Designing a minibinder against a TrmB family regulator

The target is a TrmB family transcriptional regulator from Thermoplasmata, possibly a single domain of it: MKYVPVEDDIKCSDIFHYLLDLNELDMKVYRHLSTDTKRADEIAEKIGKDRSTIHRSLQKLISCGLCKRERHLLDGGGHYYVYTAVPPEIVKKMVKSCIDSWYENMNDALKHFDDEFFSEK

The starting binder has 65 residues: QPKFKIKMSEKQVEPFLEIFKELVEEYGEEPEDAFEILYNVLIYLGGDKGAELFKKLFEEYLKSQ

Predicted complex (target, then binder):
Amino acid sequence: MKYVPVEDDIKCSDIFHYLLDLNELDMKVYRHLSTDTKRADEIAEKIGKDRSTIHRSLQKLISCGLCKRERHLLDGGGHYYVYTAVPPEIVKKMVKSCIDSWYENMNDALKHFDDEFFSEK
Amino acid sequence: QPKFKIKMSEKQVEPFLEIFKELVEEYGEEPEDAFEILYNVLIYLGGDKGAELFKKLFEEYLKSQ
Repeated sequence: MKYVPVEDDIKCSDIFHYLLDLNELDMKVYRHLSTDTKRADEIAEKIGKDRSTIHRSLQKLISCGLCKRERHLLDGGGHYYVYTAVPPEIVKKMVKSCIDSWYENMNDALKHFDDEFFSEK
Repeated sequence: QPKFKIKMSEKQVEPFLEIFKELVEEYGEEPEDAFEILYNVLIYLGGDKGAELFKKLFEEYLKSQ
């Protein structure tokens, strides 16, 4: 798979895919959380996927900073989790910082091109 | 897992301190939750080194308050 689409402009989905390893389902889960806090079962019902599939997606989103989890205690013991999307404006700022850092990493590597390619060993 | 880990300098981690402030001040996140979100992102993107730099900058920020 190519990193940049050959015939189209780069889309946000390409950025999330290549920088954060998020697929179409992950972004759909994020969108459902952007309107209100939900339990995993509510997301599974709305998207039409089993709970384990949604739970794996939620764990990815938490790991990369698009979602957080809150534990709620029940009367008589036990608990359940609710999930909340990190605000889209914050997500954009985090991704922008990631893009800037990635760009600097690539430029820094290029500074050594002459030394790596042409220097005597 | 991302295909490439990003090497994070102090300059590249500093914007995350501003994002922390916005999460707390604009969105009302608990400071502990906001810190955890950003710390986890930095581990995900660049591994322990970037996250530890953020923690050091954050601790210095708290001391200056």

The site is mostly helical. It includes the target's stretch from I90 to N105, patches around L19 to D21 and I62 to G65, the loop residues V86 and P87, and K68 and E70 on a strand. The binder meets it with an opening loop and two helices. All structures and effects on binding here are computed estimates, with nothing measured. Each round makes replacements in the binder and compares the result with the parent, the best design so far.

Could K3Y+I6Q boost binding to the target? No, it is predicted to reduce binding sharply, and no reliable pose emerges. The binder's K3 has no steady contact in the parent, but I6 rests against the target's S101 and W102. Putting a polar amide beside that tryptophan is the likelier problem, though the pair cannot be separated.

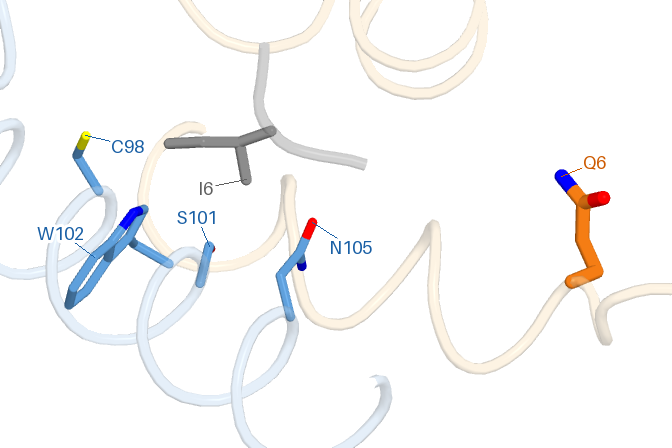
I6Q overlaid on the parent's pose near the target's C98, S101, W102 and N105, with the old side chain gray, the new one orange and target residues blue. Dashes in these pictures mark polar contacts in a single prediction; some don't hold up in repeat predictions, and the text doesn't count them.

Is binding preserved, improved or reduced following L17F+L45H? Improved, by prediction, and this becomes the parent. The binder's H45, in the second helix, keeps leucine's contact with the target's C98 and also reaches L19, perhaps because a flat ring spans them better. Position 17 makes no steady target contact either way, but could influence the fold, so credit stays with the pair. The binder's F16 also gains the target's C98, and N40 hydrogen-bonds to the backbone of the target's I62.

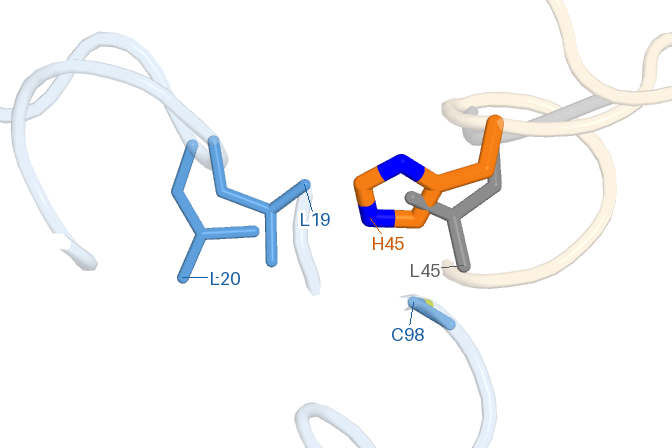
L45H with the target's L19, L20 and C98.

Is the I37V+L38A variant better, worse or a tie? Worse, as modelled. In the second helix, V37 still meets the target's K68 and V86 and trades G65 for M94, while A38 loses leucine's hold on M94. The salt bridge from the binder's D33 to the target's K68 also goes. Shrinking two neighboring hydrophobic side chains probably leaves this patch underfilled.

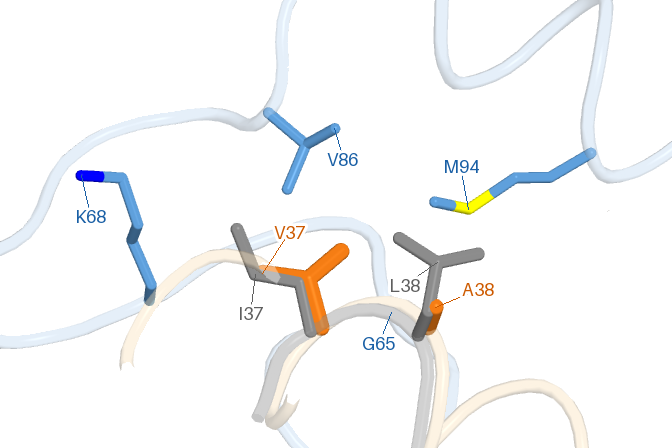
I37V+L38A with the target's G65, K68, V86 and M94.

Up, down or flat: where does K7R+L23D send binding? Far down in the prediction, with no dependable pose. The binder's K7 bonds to the target's N105 through its backbone, which arginine could also do. L23, in the first helix, lies against the target's I90, so the suspicion falls on placing a charged aspartate at a greasy surface.

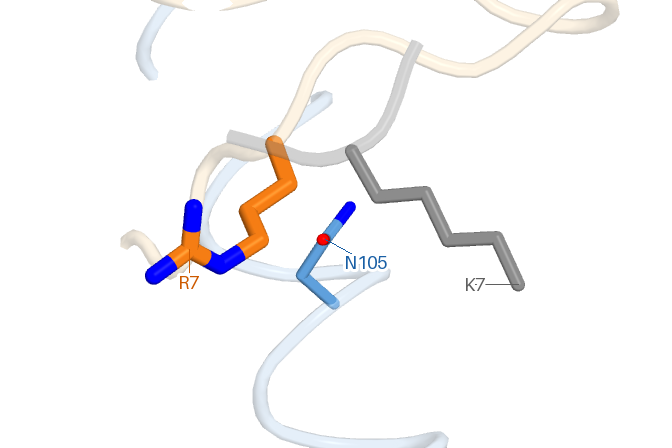
K7R overlaid on the parent's pose near the target's N105.

Can you tell whether F16W+L23I improves or worsens binding? It is predicted to worsen it greatly. The binder's W16 adds the target's M94 to S97 and C98, and I23 still touches I90. Elsewhere, however, the binder's I6 loses the target's W102 and D33 loses its salt bridge. A bulkier ring or a differently branched side chain may shift the whole binder.

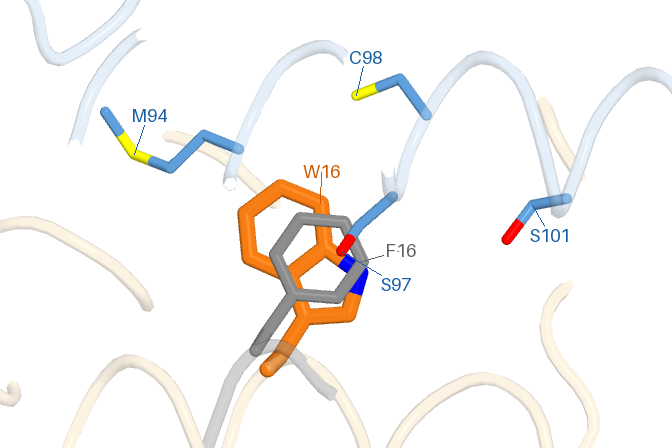
F16W with the target's M94, S97, C98 and S101.

Should we prioritize V41S when choosing binders to make? There is no particular reason to; predicted binding is about unchanged, and the parent stays. The binder's V41 contacts the target's M94, whereas serine only grazes it and S63 to G65. The binder's I37 picks up M94 and H45 picks up the target's L20, which may compensate.

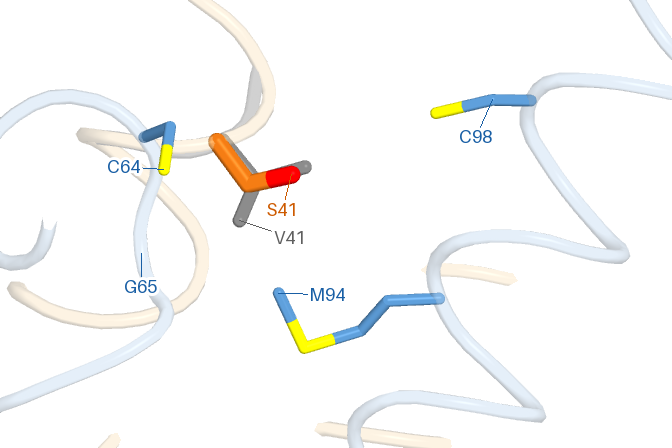
V41S with the target's C64, G65, M94 and C98.

Could Q12G+E22I strengthen binding? No, it is expected to weaken it severely, leaving the pose uncertain. In the parent, Q12 touches the target's S101 and hydrogen-bonds to E104, while E22 lies along the target's I90 and K93 and pairs with the lysine's charge. The replacements can make neither polar interaction, and glycine may also loosen the first helix.

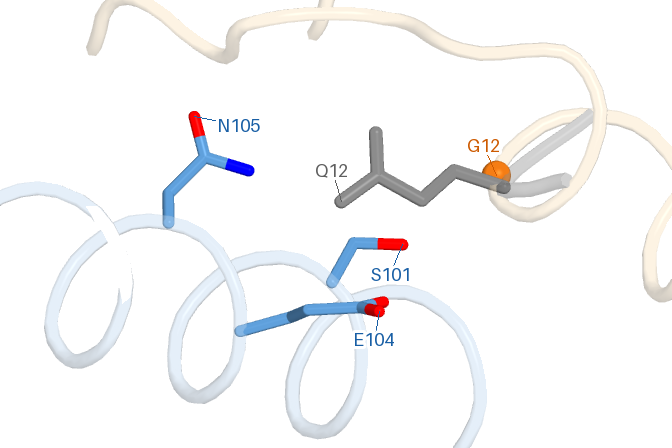
Q12G overlaid on the parent's pose near the target's S101, E104 and N105.

Does F16Y preserve, improve or reduce binding? It roughly preserves it in the model, so the parent stands. The ring stays against the target's S97 and C98, and tyrosine adds hydrogen bonds to their backbone and to S101. Those bonds may only repay the cost of taking a hydroxyl out of water.

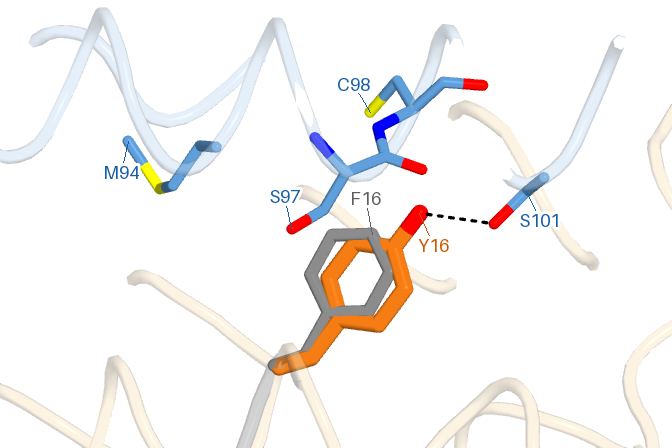
F16Y with the target's M94, S97, C98 and S101.

How would you tag I6K+D33R: better, worse or tie? Far worse, by prediction. The binder's K6 leaves the target's S101 and W102 for N105, while F4 loses W102 and K7 loses its backbone bond. R33 gains a salt bridge to the target's E70 but now faces the like charge of K68. That merely reverses aspartate's situation, so the displaced loop is the more plausible cause.

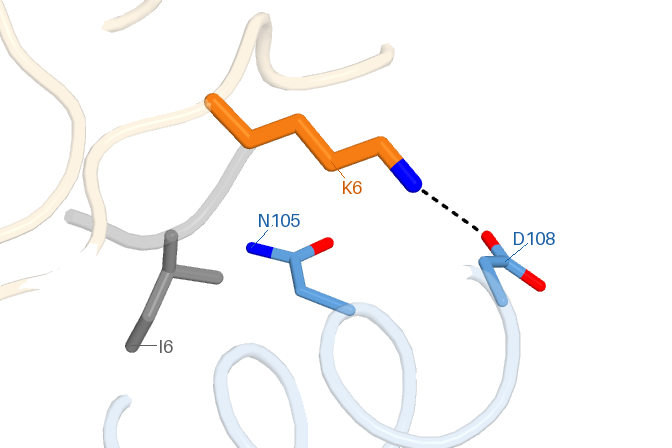
I6K near the target's N105 and D108, with the old binder overlaid on the new pose.

Does I19F+E29N move binding up, down or leave it flat? Computed binding goes steeply down, and the binder has no trustworthy placement. The parent's I19 nestles among the target's I90, K93 and M94, where a rigid ring may not fit. Asparagine also lacks the charge that the binder's E29 offers the target's K68. Either change could be responsible.

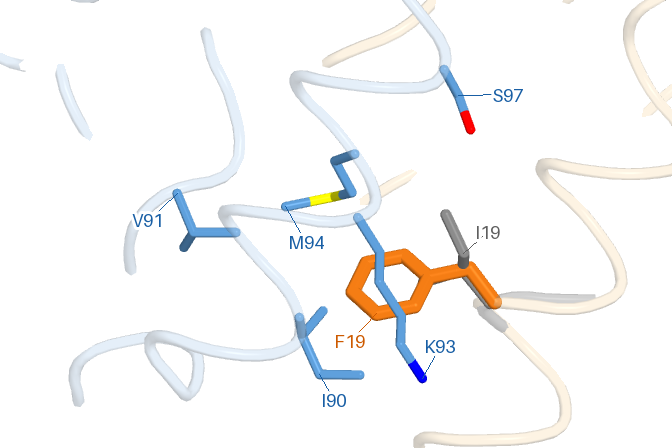
I19F overlaid on the parent's pose near the target's I90, V91, K93, M94 and S97.

Does L23V improve or worsen binding? It worsens predicted binding greatly, all by itself. Valine still touches the target's I90, but the binder's I19 and E22 lose that residue, and Y27 loses the target's P87. Leucine's shape seems to seat this end of the first helix, which would also fit the poor results of the pairs containing aspartate or isoleucine here.

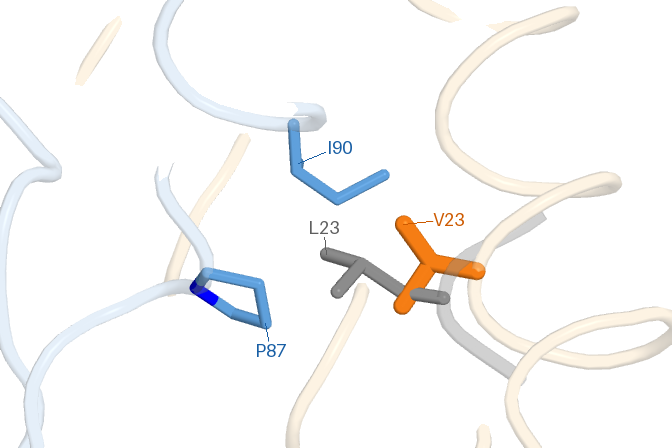
L23V with the target's P87 and I90.

Is Q1G worth prioritizing? Not particularly; expected binding stays level, and the parent is kept. The binder's first residue hydrogen-bonds to the target's D21 through its backbone, which glycine does too. Meanwhile, the binder's Q12 swaps its bond to the target's E104 for one to the backbone of S101.

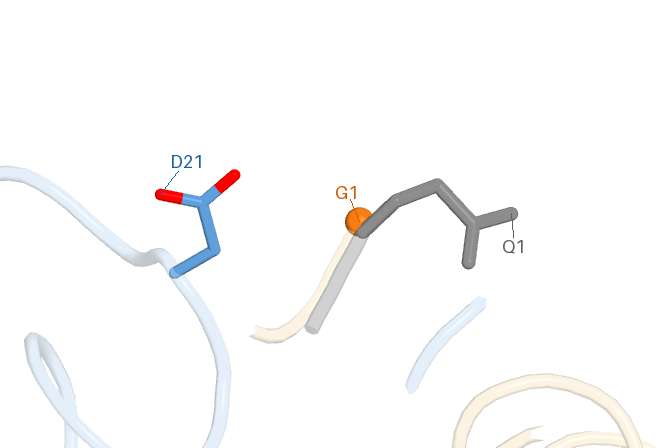
Q1G with the target's D21.

Could I6V+E29R boost binding? No, it cuts modelled binding heavily, and no convincing pose is found. Valine offers the target's S101 and W102 less reach than isoleucine, and arginine puts a positive charge where the binder's E29 paired with the target's K68. Both are plausible penalties.

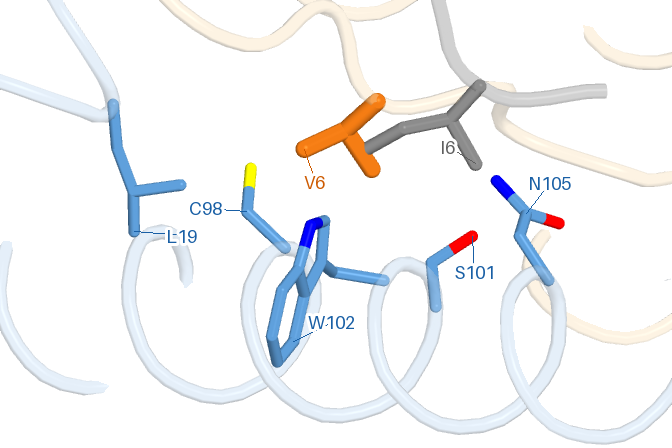
I6V with the target's L19, C98, S101, W102 and N105.

Is binding preserved, improved or reduced with K7L+Y44W? Reduced, according to the model. The binder's L7 keeps the backbone bond to the target's N105. In the second helix, W44 still covers the target's L20, S63 and C64 but drops tyrosine's hydrogen bond to the L20 backbone. That missing bond is the visible difference, although leucine may contribute.

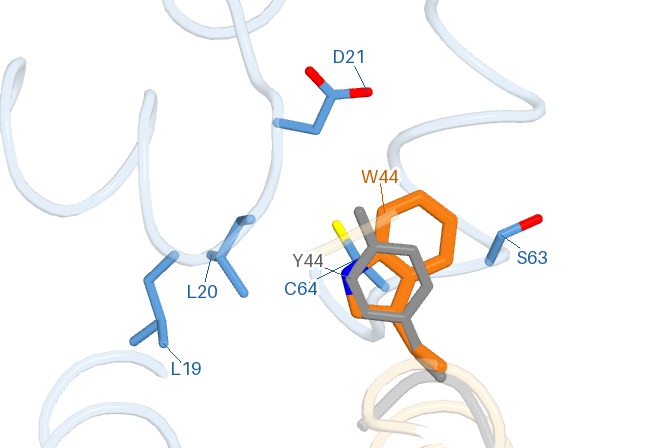
Y44W with the target's L19, L20, D21, S63 and C64.

Better, worse or tie for Q12M+L38E? The prediction is worse. The binder's M12 lies against the target's S101 and E104 without glutamine's hydrogen bond. E38 still reaches the target's M94, but brings a carboxylate to a hydrophobic partner, probably at the cost of shedding water. Neither effect is tested alone.

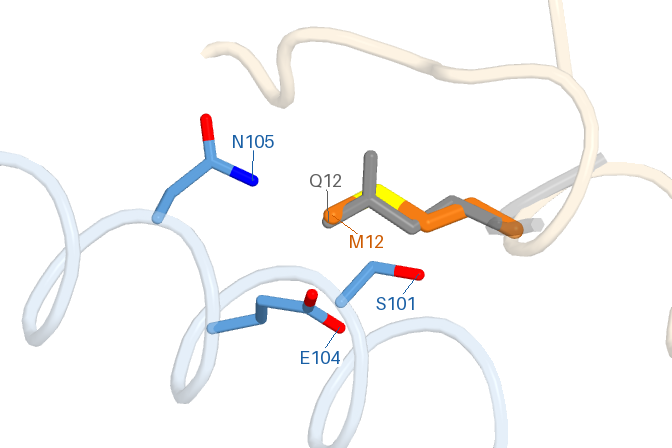
Q12M with the target's S101, E104 and N105.

Up, down or flat for M8F? Up, as computed, and it becomes the parent. Methionine in the binder's opening loop only brushes the target's S101, whereas phenylalanine settles against it. A broad, rigid ring plausibly covers this surface better and steadies the loop. The binder's I37 also shifts from the target's G65 to M94.

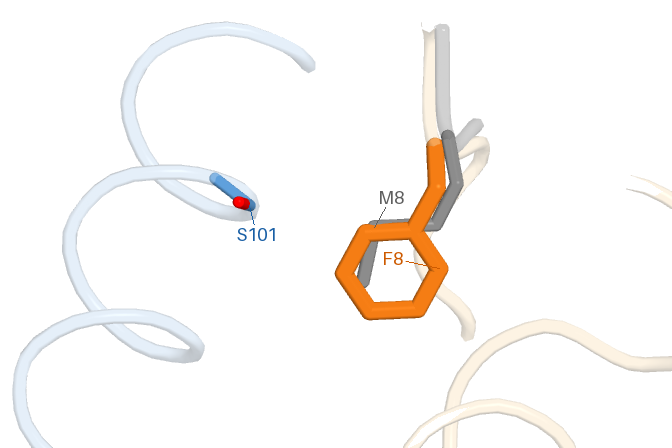
M8F with the target's S101.

Would you say Q1G+Q12N improves or worsens binding? It improves the predicted binding, and both replacements carry forward. The binder's G1 keeps the backbone bond to the target's D21. N12 still touches the target's S101 but gives up glutamine's hydrogen bonds to it and to E104, so the contacts do not explain the gain. Q1G alone was neutral in an earlier parent, which hints at asparagine without proving it.

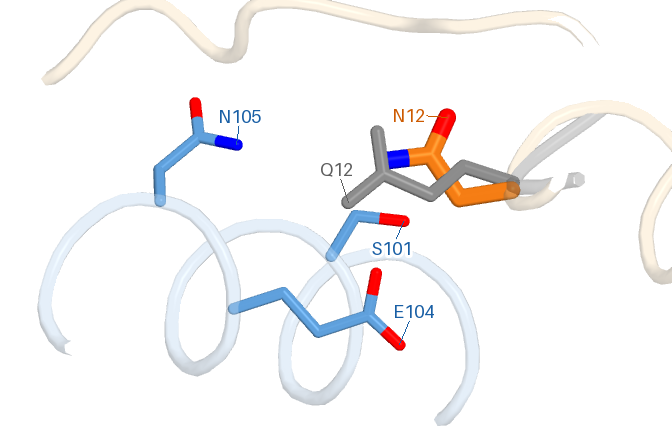
Q12N with the target's S101, E104 and N105.

Should we prioritize F16Y+G47A? No, predicted binding falls. The binder's Y16 again forms hydrogen bonds around the target's S97, C98 and S101, but the opening loop rearranges: I6 loses C98 and S101, F8 gains C98 and W102, and G1 releases D21. Position 47 has no steady target contact before or after. Since F16Y was neutral earlier, alanine may strain its loop, or tyrosine may suit this parent less.

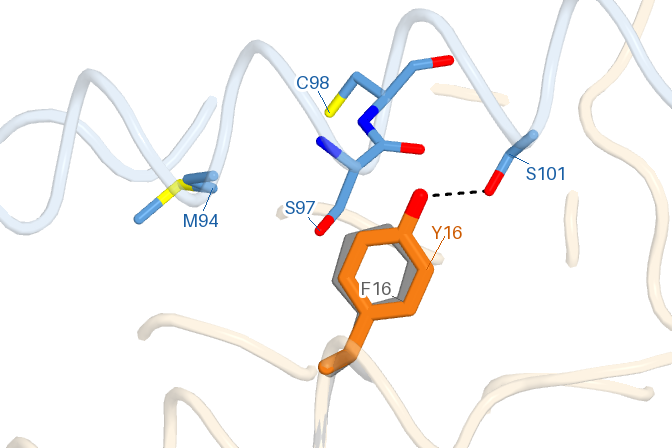
F16Y with the target's M94, S97, C98 and S101.

Could I6Q+F16L raise binding? No, it is predicted to lower it drastically. The binder's Q6 gives up the target's C98, S101 and W102 and just skims N105, while L16 keeps only a faint touch on S97. F8 moves onto the target's S97 and C98, but the binder loses its backbone bonds to D21 and N105, and H45 loses the target's L19. Weakening two adjacent hydrophobic contacts apparently unseats the loop.

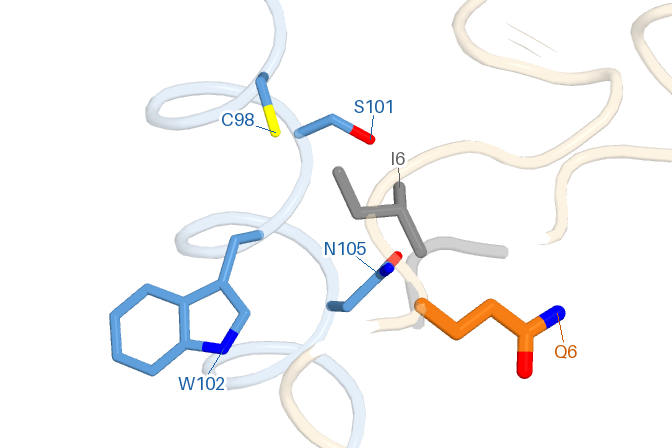
I6Q with the target's C98, S101, W102 and N105.

The best design carries Q1G+M8F+Q12N+L17F+L45H, has a confidently modelled interface and is predicted to bind far better than the start: GPKFKIKFSEKNVEPFFEIFKELVEEYGEEPEDAFEILYNVLIYHGGDKGAELFKKLFEEYLKSQ

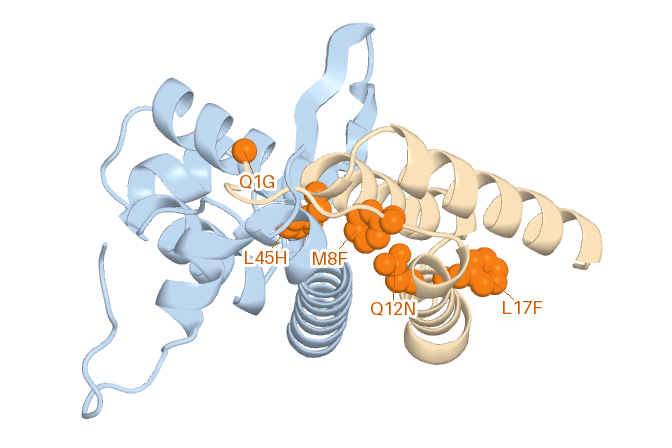
The final complex, with the target pale blue, the binder pale orange and side chains that differ from the start as orange spheres.

What does this target want? The predictions favor well-fitted hydrophobic cover along its helix from I90 to W102. On the binder, that means isoleucine at 6, phenylalanine at 8, a phenylalanine-sized ring at 16, isoleucine at 19, leucine at 23, and full-sized aliphatic side chains at 37 and 38. The evidence is cleanest for F8 and L23, each tested alone; most other preferences rest on paired replacements.

Around that core, the predictions favor keeping the binder's E22 beside the target's K93, E29 and D33 beside K68, and Y44 bonded to the L20 backbone. H45 with F17, and N12 with G1, are favored as pairs. Positions 1 and 7 bond through the backbone, and 41 tolerates serine. The predictions argue against polar or shorter side chains at 6, smaller or beta-branched ones at 23, charges on the hydrophobic patches, and counting on extra bulk or hydrogen bonds to help.